The target was a cupin type-2 domain-containing protein from Pseudomonadota, possibly a single domain of it: MQIRRVVTGHDGQGKSVFISDASAPRAKDFSDIPGYGFSQVWCSEAALDGDQSTQGGSLLPGVGGSSLLMVSFPPDSVMAAPLDPQRAFAEMVEALPGLIECFEPEAPGMHRTPTLDYVVIIEGELWLELDDGEERLLRSGEVVIQNGTRHAWRNKSDQVAKAVFFMQGMAR

The starting minibinder had 73 residues: SEEEELERRAENFLYFYAALKPKGQSEAKLEEHMKKFVKTPEAKKMMIRVIRRFKDEGVLPEDFLETQLEYAR

In silico complex, binder last:
Amino acid sequence: MQIRRVVTGHDGQGKSVFISDASAPRAKDFSDIPGYGFSQVWCSEAALDGDQSTQGGSLLPGVGGSSLLMVSFPPDSVMAAPLDPQRAFAEMVEALPGLIECFEPEAPGMHRTPTLDYVVIIEGELWLELDDGEERLLRSGEVVIQNGTRHAWRNKSDQVAKAVFFMQGMAR
Amino acid sequence: SEEEELERRAENFLYFYAALKPKGQSEAKLEEHMKKFVKTPEAKKMMIRVIRRFKDEGVLPEDFLETQLEYAR
């Protein structure tokens, strides 16, 4: 997914300036799962300055770091039945390093990350599923705080949904 | 049907871990997830059936499927 990213900073005299105004450089549209995509808009580590997203590493932040993800979710009918499942899983494993390892193939879609997540629904609607089939519907403008909980995102609509994820690395 | 859904889940399990294992997933983690999948007799029977079918069809590497069969038993 293509996301315009505006970045501010300081010049050599401490004046506020625009550093960049361009598409976020780490983006993916899935070929084998139409409508699925993401952009890691920013990634920072506690000991490093600036954006680390161009390093191509884990989508999850380390302790004291953060990751800003924009994600598009196709309807569940698309996610559950890709045309070529073997290629779809290979694409997900390649494109979602760090994140994909947290998923449970025995319970499709369920995952748990060592992160505190601030999530905002930007477009459409998503059901948030927790343990024991407990679910909550969220629409555009609504917010979730994920405290490292096991969960899945379900799109029971016929439209692509979009959300932003501000993920913060949790200490163990 | 519930049986068709279980078969699809078993297939997707194998596709997922066949793709993930070369990226450094540990054998201990793979076995742990398989044990969770085959908790019930129905799931165990289905997984063994799917592994055998994938071996016959040549869908995934033989040595990977043999290891998954060992974990499922």

All structures and binding outcomes here are computed predictions, with no affinity measurements behind them.

The first design introduced N12A, Y15E, F16M and F37R into the starting binder, which served as the initial working design. It ranked far worse. In the binder's first helix, N12, Y15 and F16 had all rested against target F89, with Y15 also reaching P85 and Q86, and F16 reaching I100 and P105. F37, in the second helix, had lain against target E106. The variant could not be placed reliably, perhaps because three aromatic rings had left the interface at once.

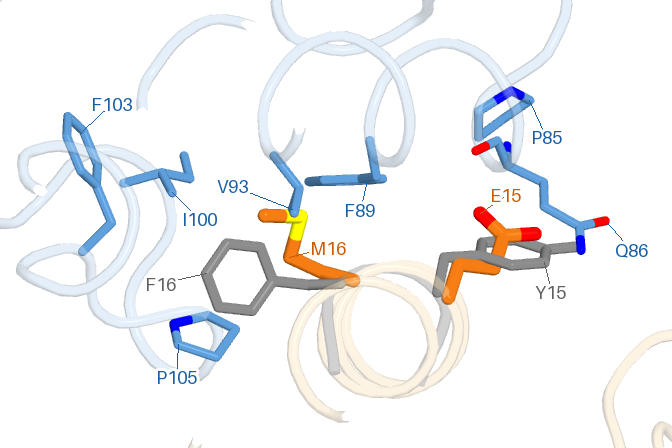
F16M and Y15E, overlaid on the earlier pose near target P85, F89, I100 and P105, with old side chains in gray, new ones in orange and target residues in blue. In every panel, a dashed line is a polar contact in that particular model; only those that persist from model to model count as bonds in the text.

With A19I, L20R, Q25R and F37L, the modelled interaction became much weaker. Binder A19 and L20 had both met target V93, L20 and the loop residue Q25 had lain by target E101, and F37 had contacted target E106. No dependable binding mode emerged. Extra bulk and charge beside a nonpolar valine were plausible causes, although the four swaps could not be separated.

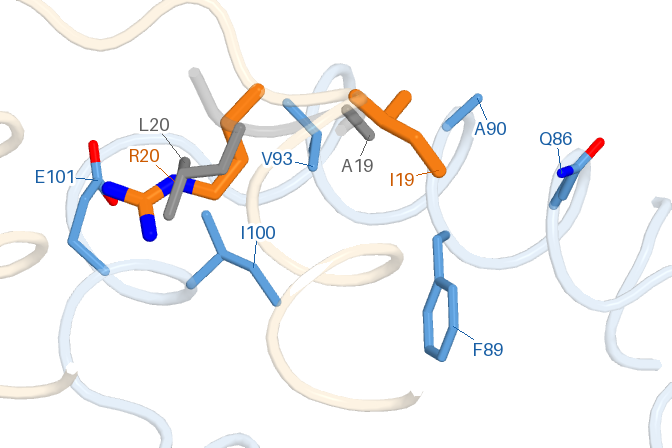
A19I and L20R near target F89, V93 and E101.

R8N and Y15E together were computed to be strongly unfavorable. Binder R8 had only grazed target A80, whereas Y15 had spread across target P85, Q86 and F89. The new complex was too uncertain to read, but the tyrosine seemed the likelier loss, since a carboxylate is a poor substitute for a ring against proline and phenylalanine.

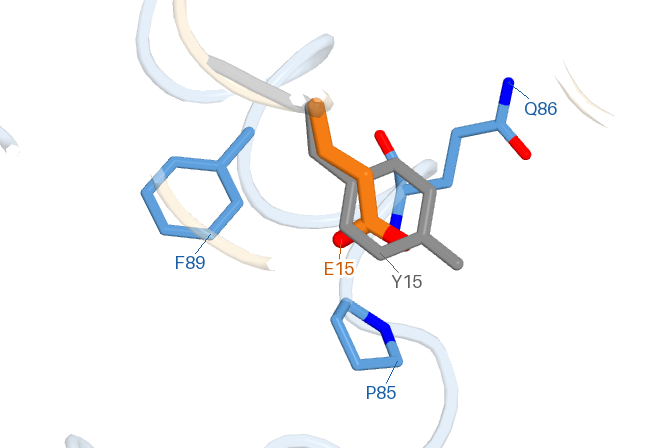
Y15E, overlaid on the earlier pose, with target P85, Q86 and F89.

A design combining Y15E, Y17L, A19V and L60F was predicted to bind far worse. Besides replacing Y15, it changed the binder residues facing target P105 (Y17) and V93 (A19), and a loop leucine at the edge of target Q86. Its position on the target was unresolved, as in both earlier designs containing Y15E.

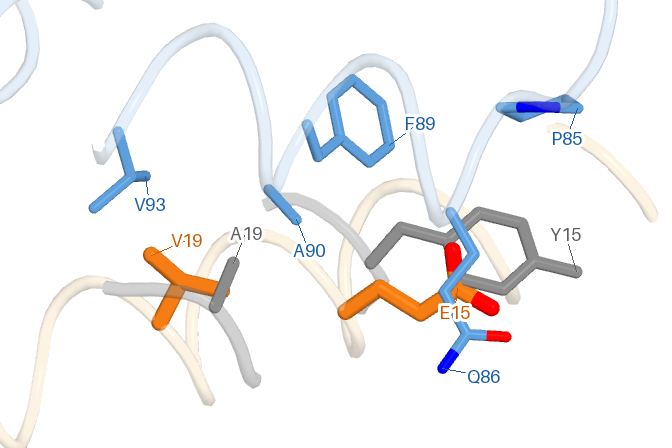
Y15E and A19V beside target P85, Q86, F89 and V93.

The pair Y17R and A19Q also ranked far worse. Binder Y17 had leaned on target P105 and A19 on target V93, so both swaps put long polar side chains opposite nonpolar ones. That mismatch may explain why no trustworthy complex was obtained even with Y15 intact.

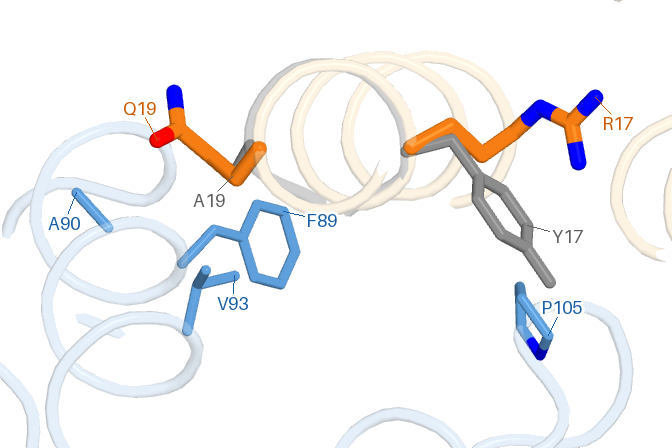
A19Q and Y17R with target F89, A90, V93 and P105.

Q25R alone was expected to hurt binding. The glutamine, in a binder loop, had only brushed target E101, while the arginine settled against it and formed a salt bridge. The added contact did not account for the result. One possibility was that an exposed ion pair repaid too little of the cost of desolvating and ordering a flexible side chain.

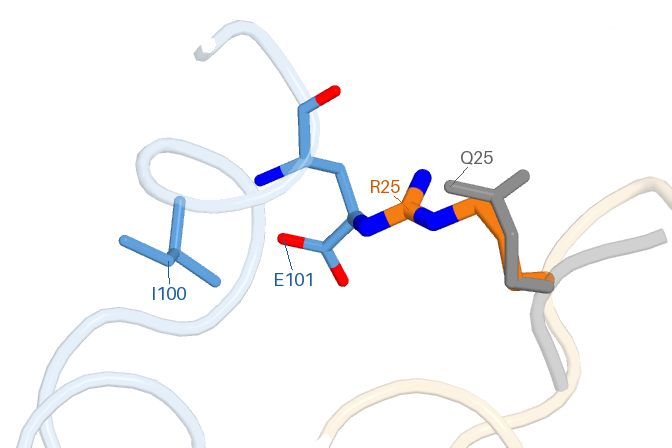
Q25R beside target I100 and E101.

Y15L, A19M, L20W and K23N, all in the binder's first helix, greatly weakened the modelled interaction. Y15 had covered target P85, Q86 and F89, the other three had clustered around target V93, and K23 had formed a salt bridge with target E94. No convincing arrangement was found for the variant. Crowding near V93 and an uncharged asparagine in place of the lysine could both have contributed.

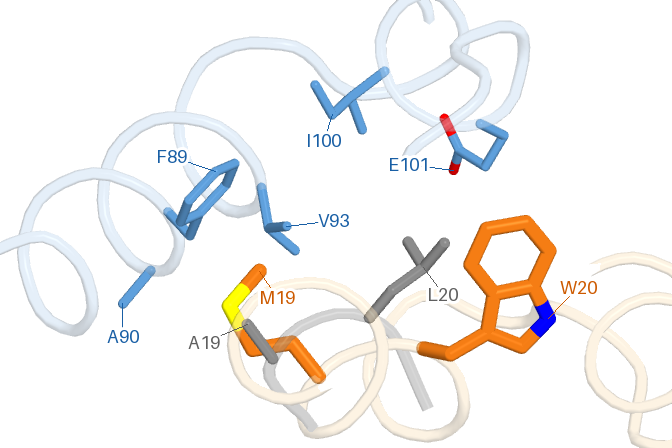
L20W and A19M, overlaid on the earlier pose, near target F89, V93 and E101.

For Y15L, Y17H, A19M and H33Q, the computed effect was strongly unfavorable. Binder L15 and H17 kept their predecessors' partners, but M19 met target F89 and A90 instead of V93. Q33, in the second helix, touched target P105 and E106 without the histidine's hydrogen bond to E106. Binder F16 also lost target I100, and K23 lost its salt bridge to target E94, suggesting that the first helix had been nudged out of its seat.

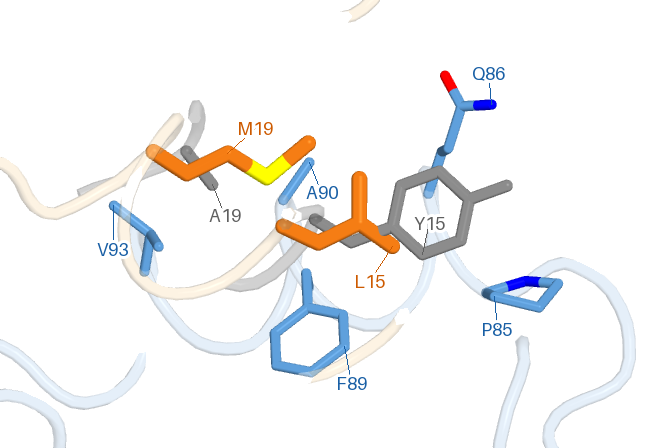
Y15L and A19M with target P85, Q86, F89, A90 and V93.

The single swap Y15V ranked far worse. Valine still touched target Q86 and F89 but no longer reached P85. Hydrophobic character alone was apparently insufficient at this binder position, where the tyrosine offered a broad ring and longer reach. Valine's lower helix propensity may have added to the cost.

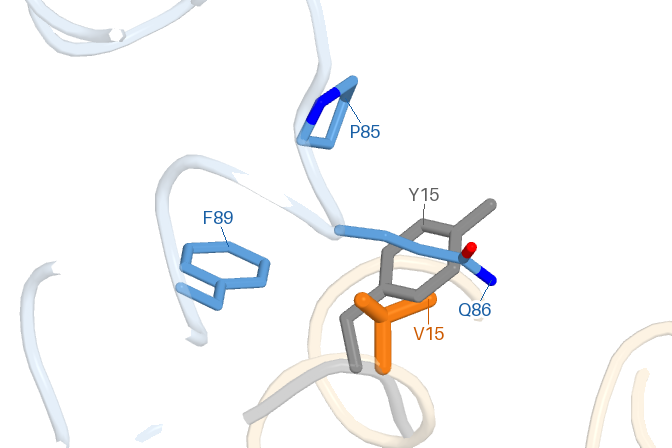
Y15V opposite target P85, Q86 and F89.

A design carrying only A19Q was predicted to bind worse. Where the binder's alanine had touched just target V93, glutamine touched F89 and A90 as well. The wider contact brought no benefit, probably because a larger, polar side chain fitted poorly where the binder helix ran close to a nonpolar target helix.

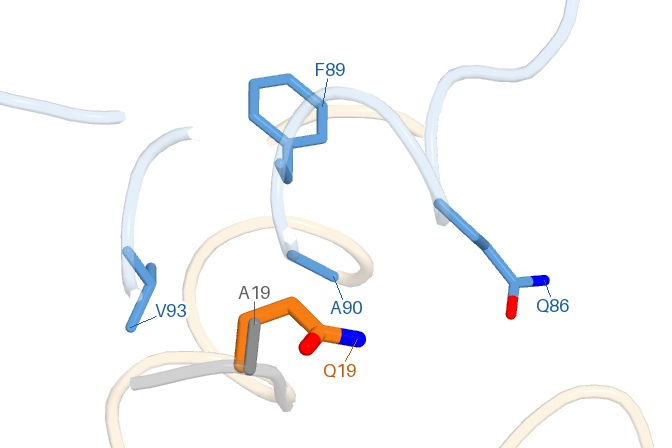
A19Q among target Q86, F89, A90 and V93.

A19V made the modelled interaction much weaker. Valine likewise reached target F89, A90 and V93, while binder Y17 lost contact with target P105. Since a nonpolar replacement fared even worse than glutamine, space seemed the main constraint at position 19. Valine branches next to the backbone and has little freedom to bend away.

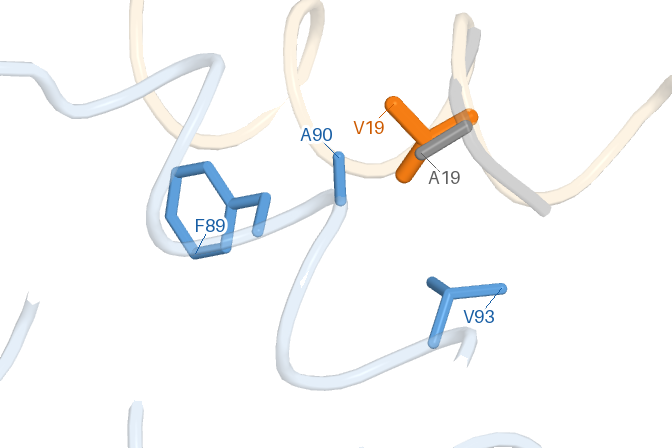
A19V against target F89, A90 and V93.

V59I ranked better and became the working design. Both side chains at this binder loop position made only glancing contact with target Q86, and binder Y17 again came away from target P105. The contacts did not explain the gain, but they suggested that the Y17 contact was dispensable.

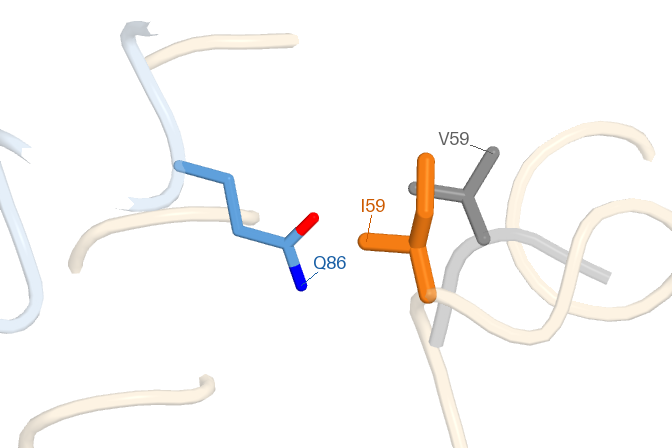
V59I near target Q86.

Adding F13Y, L20R, Q25L and K29E to this new working design was expected to hurt binding severely. Binder F13 had lain against target P105 and E106, L20 against target V93, and Q25 and K29 on the fringe of target E101. The variant had no well-defined placement. L20R again put a charge by V93, and K29E risked repulsion from E101, but neither was tested alone.

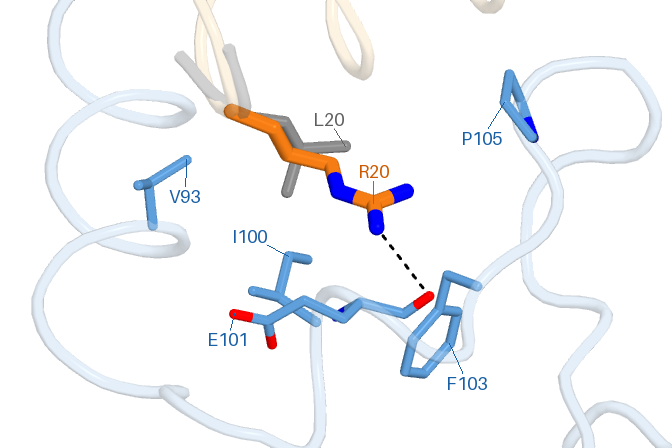
L20R with target V93, I100, E101, F103 and P105.

E5A and P22D were computed to be favorable, and both entered the working design alongside V59I. Neither position in the binder's first helix made lasting contact with the target, before or after. Any benefit was presumably indirect, as alanine favors helices and removing a proline relaxes a backbone constraint. Their separate contributions were unknown.

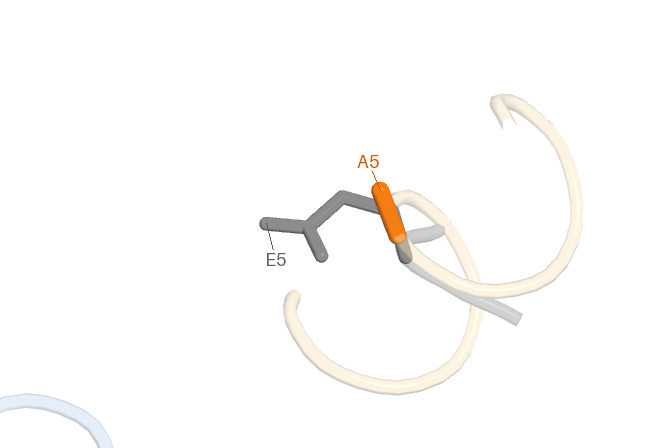
E5A, with no target residue near enough to be drawn.

A design with F13Y, Y15D, K36R and I59L was predicted to bind far worse than the working design. Binder F13 had contacted target P105 and E106, K36 had contacted E106, and I59 had skimmed target Q86. The variant's contacts could not be assigned with confidence. Y15D was the least conservative swap and a natural suspect, offering a short acid to target P85 and F89 in place of a ring.

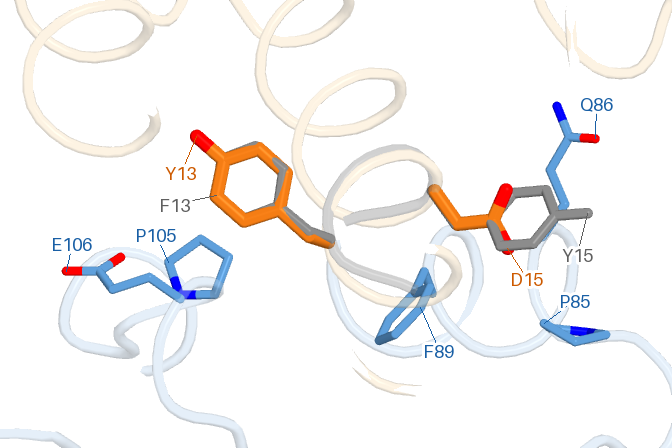
Y15D and F13Y with target P85, Q86, F89, P105 and E106.

On its own, Q25M weakened the modelled interaction. Methionine, like the binder's glutamine, scarcely reached target E101, so the contacts offered no explanation. Neither a charged nor a nonpolar single swap had improved this loop position.

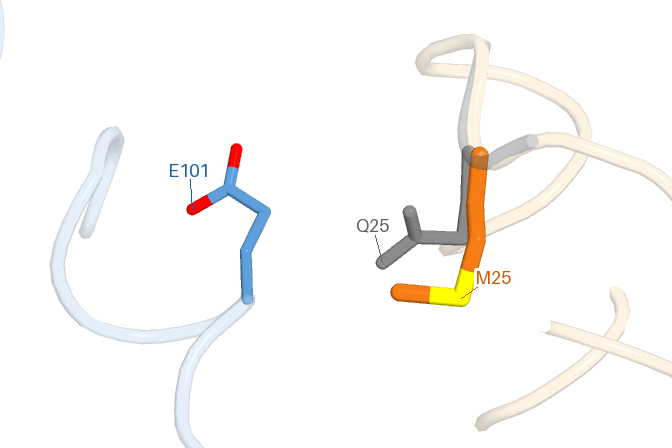
Q25M near target E101.

E2A with N12R ranked worse. Binder position 2 stayed clear of the target. R12 kept the asparagine's contact with target F89 and extended to A80, while binder L60 came to rest on target Q86. A charged group may have suited that nonpolar patch poorly, although an effect of E2A could not be excluded.

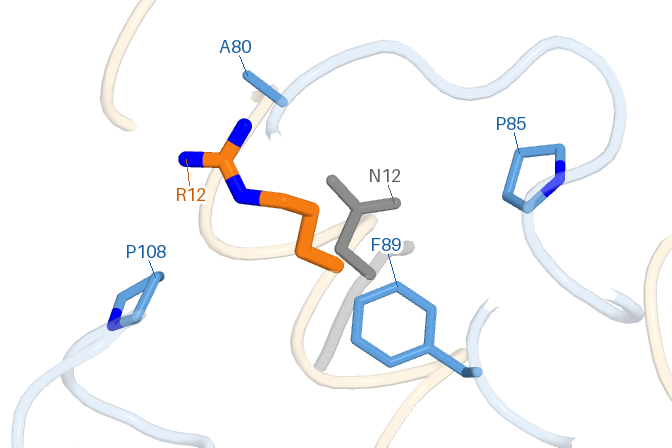
N12R with target A80, P85, F89 and P108.

The combination of N12F, Y17M, Q25M and P61D strengthened the modelled interaction, and all four swaps were kept. Whereas binder N12 had touched only target F89, F12 nestled among A80, P82, P85 and F89. M17 restored contact with target P105, and the loop residues M25 and D61 had no persistent target partner. Binder R9 also regained a hydrogen bond to the backbone of target E106, and L60 met target Q86. An aromatic ring filling a nonpolar patch was the most plausible source of the gain, but no design isolated N12F. Q25M, computed to be unfavorable alone, may simply have been carried along.

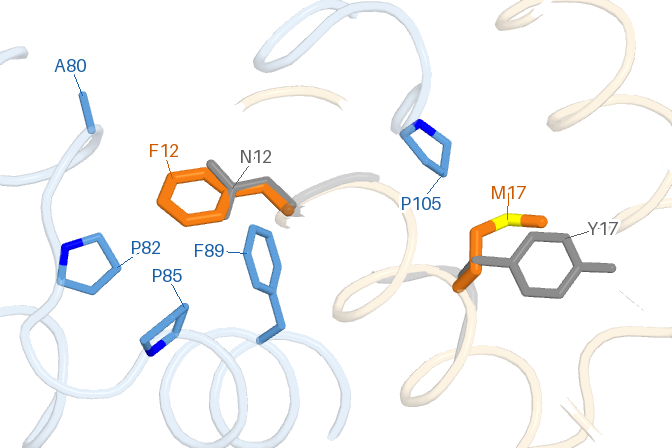
N12F and Y17M with target A80, P82, P85, F89 and P105.

This design was the best overall. It carried E5A, N12F, Y17M, P22D, Q25M, V59I and P61D, ranked far better than the starting binder, and had a confidently predicted interface.

Its sequence was: SEEEALERRAEFFLYFMAALKDKGMSEAKLEEHMKKFVKTPEAKKMMIRVIRRFKDEGILDEDFLETQLEYAR

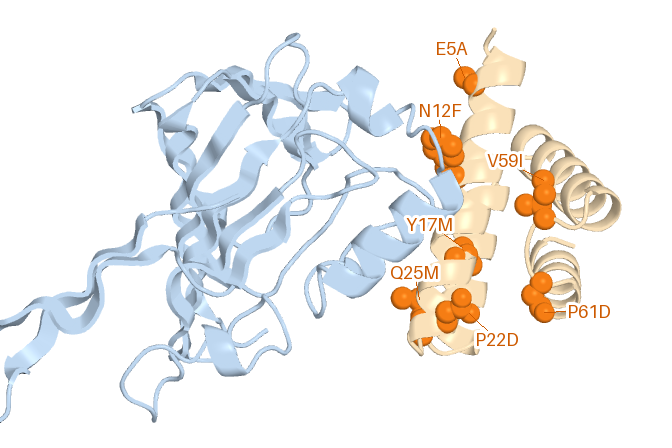
The whole final complex, with the target in pale blue, the binder in pale orange and side chains that differ from the start as orange spheres.

Overall, the predictions favored a binder helix presenting aromatic side chains to the target's nonpolar surface. Binder F12 covered target A80, P82, P85 and F89, Y15 covered P85, Q86 and F89, and F16 spanned F89, V93, I100, F103 and P105. Further along, the favored arrangement placed a small A19 against target F89 and V93, a nonpolar L20 by V93, and a positive K23 paired with target E94. The target loop at P105 and E106 was held by binder F13, M17, K36 and F37, with hydrogen bonds to E106 from R9 and H33, while binder L60 lay against target Q86.

The clearest changes to avoid were shrinking binder Y15 and enlarging A19, since every design that altered either ranked worse and single swaps implicated both. Designs with arginine at binder positions 12, 17 or 20 also fared poorly, though always alongside other swaps, and a salt bridge from position 25 to target E101 was not expected to help. The predictions favored preserving the close fit around target F89 and V93 and extending nonpolar coverage toward P82, while leaving room for gains from binder positions at or beyond the edge of the interface.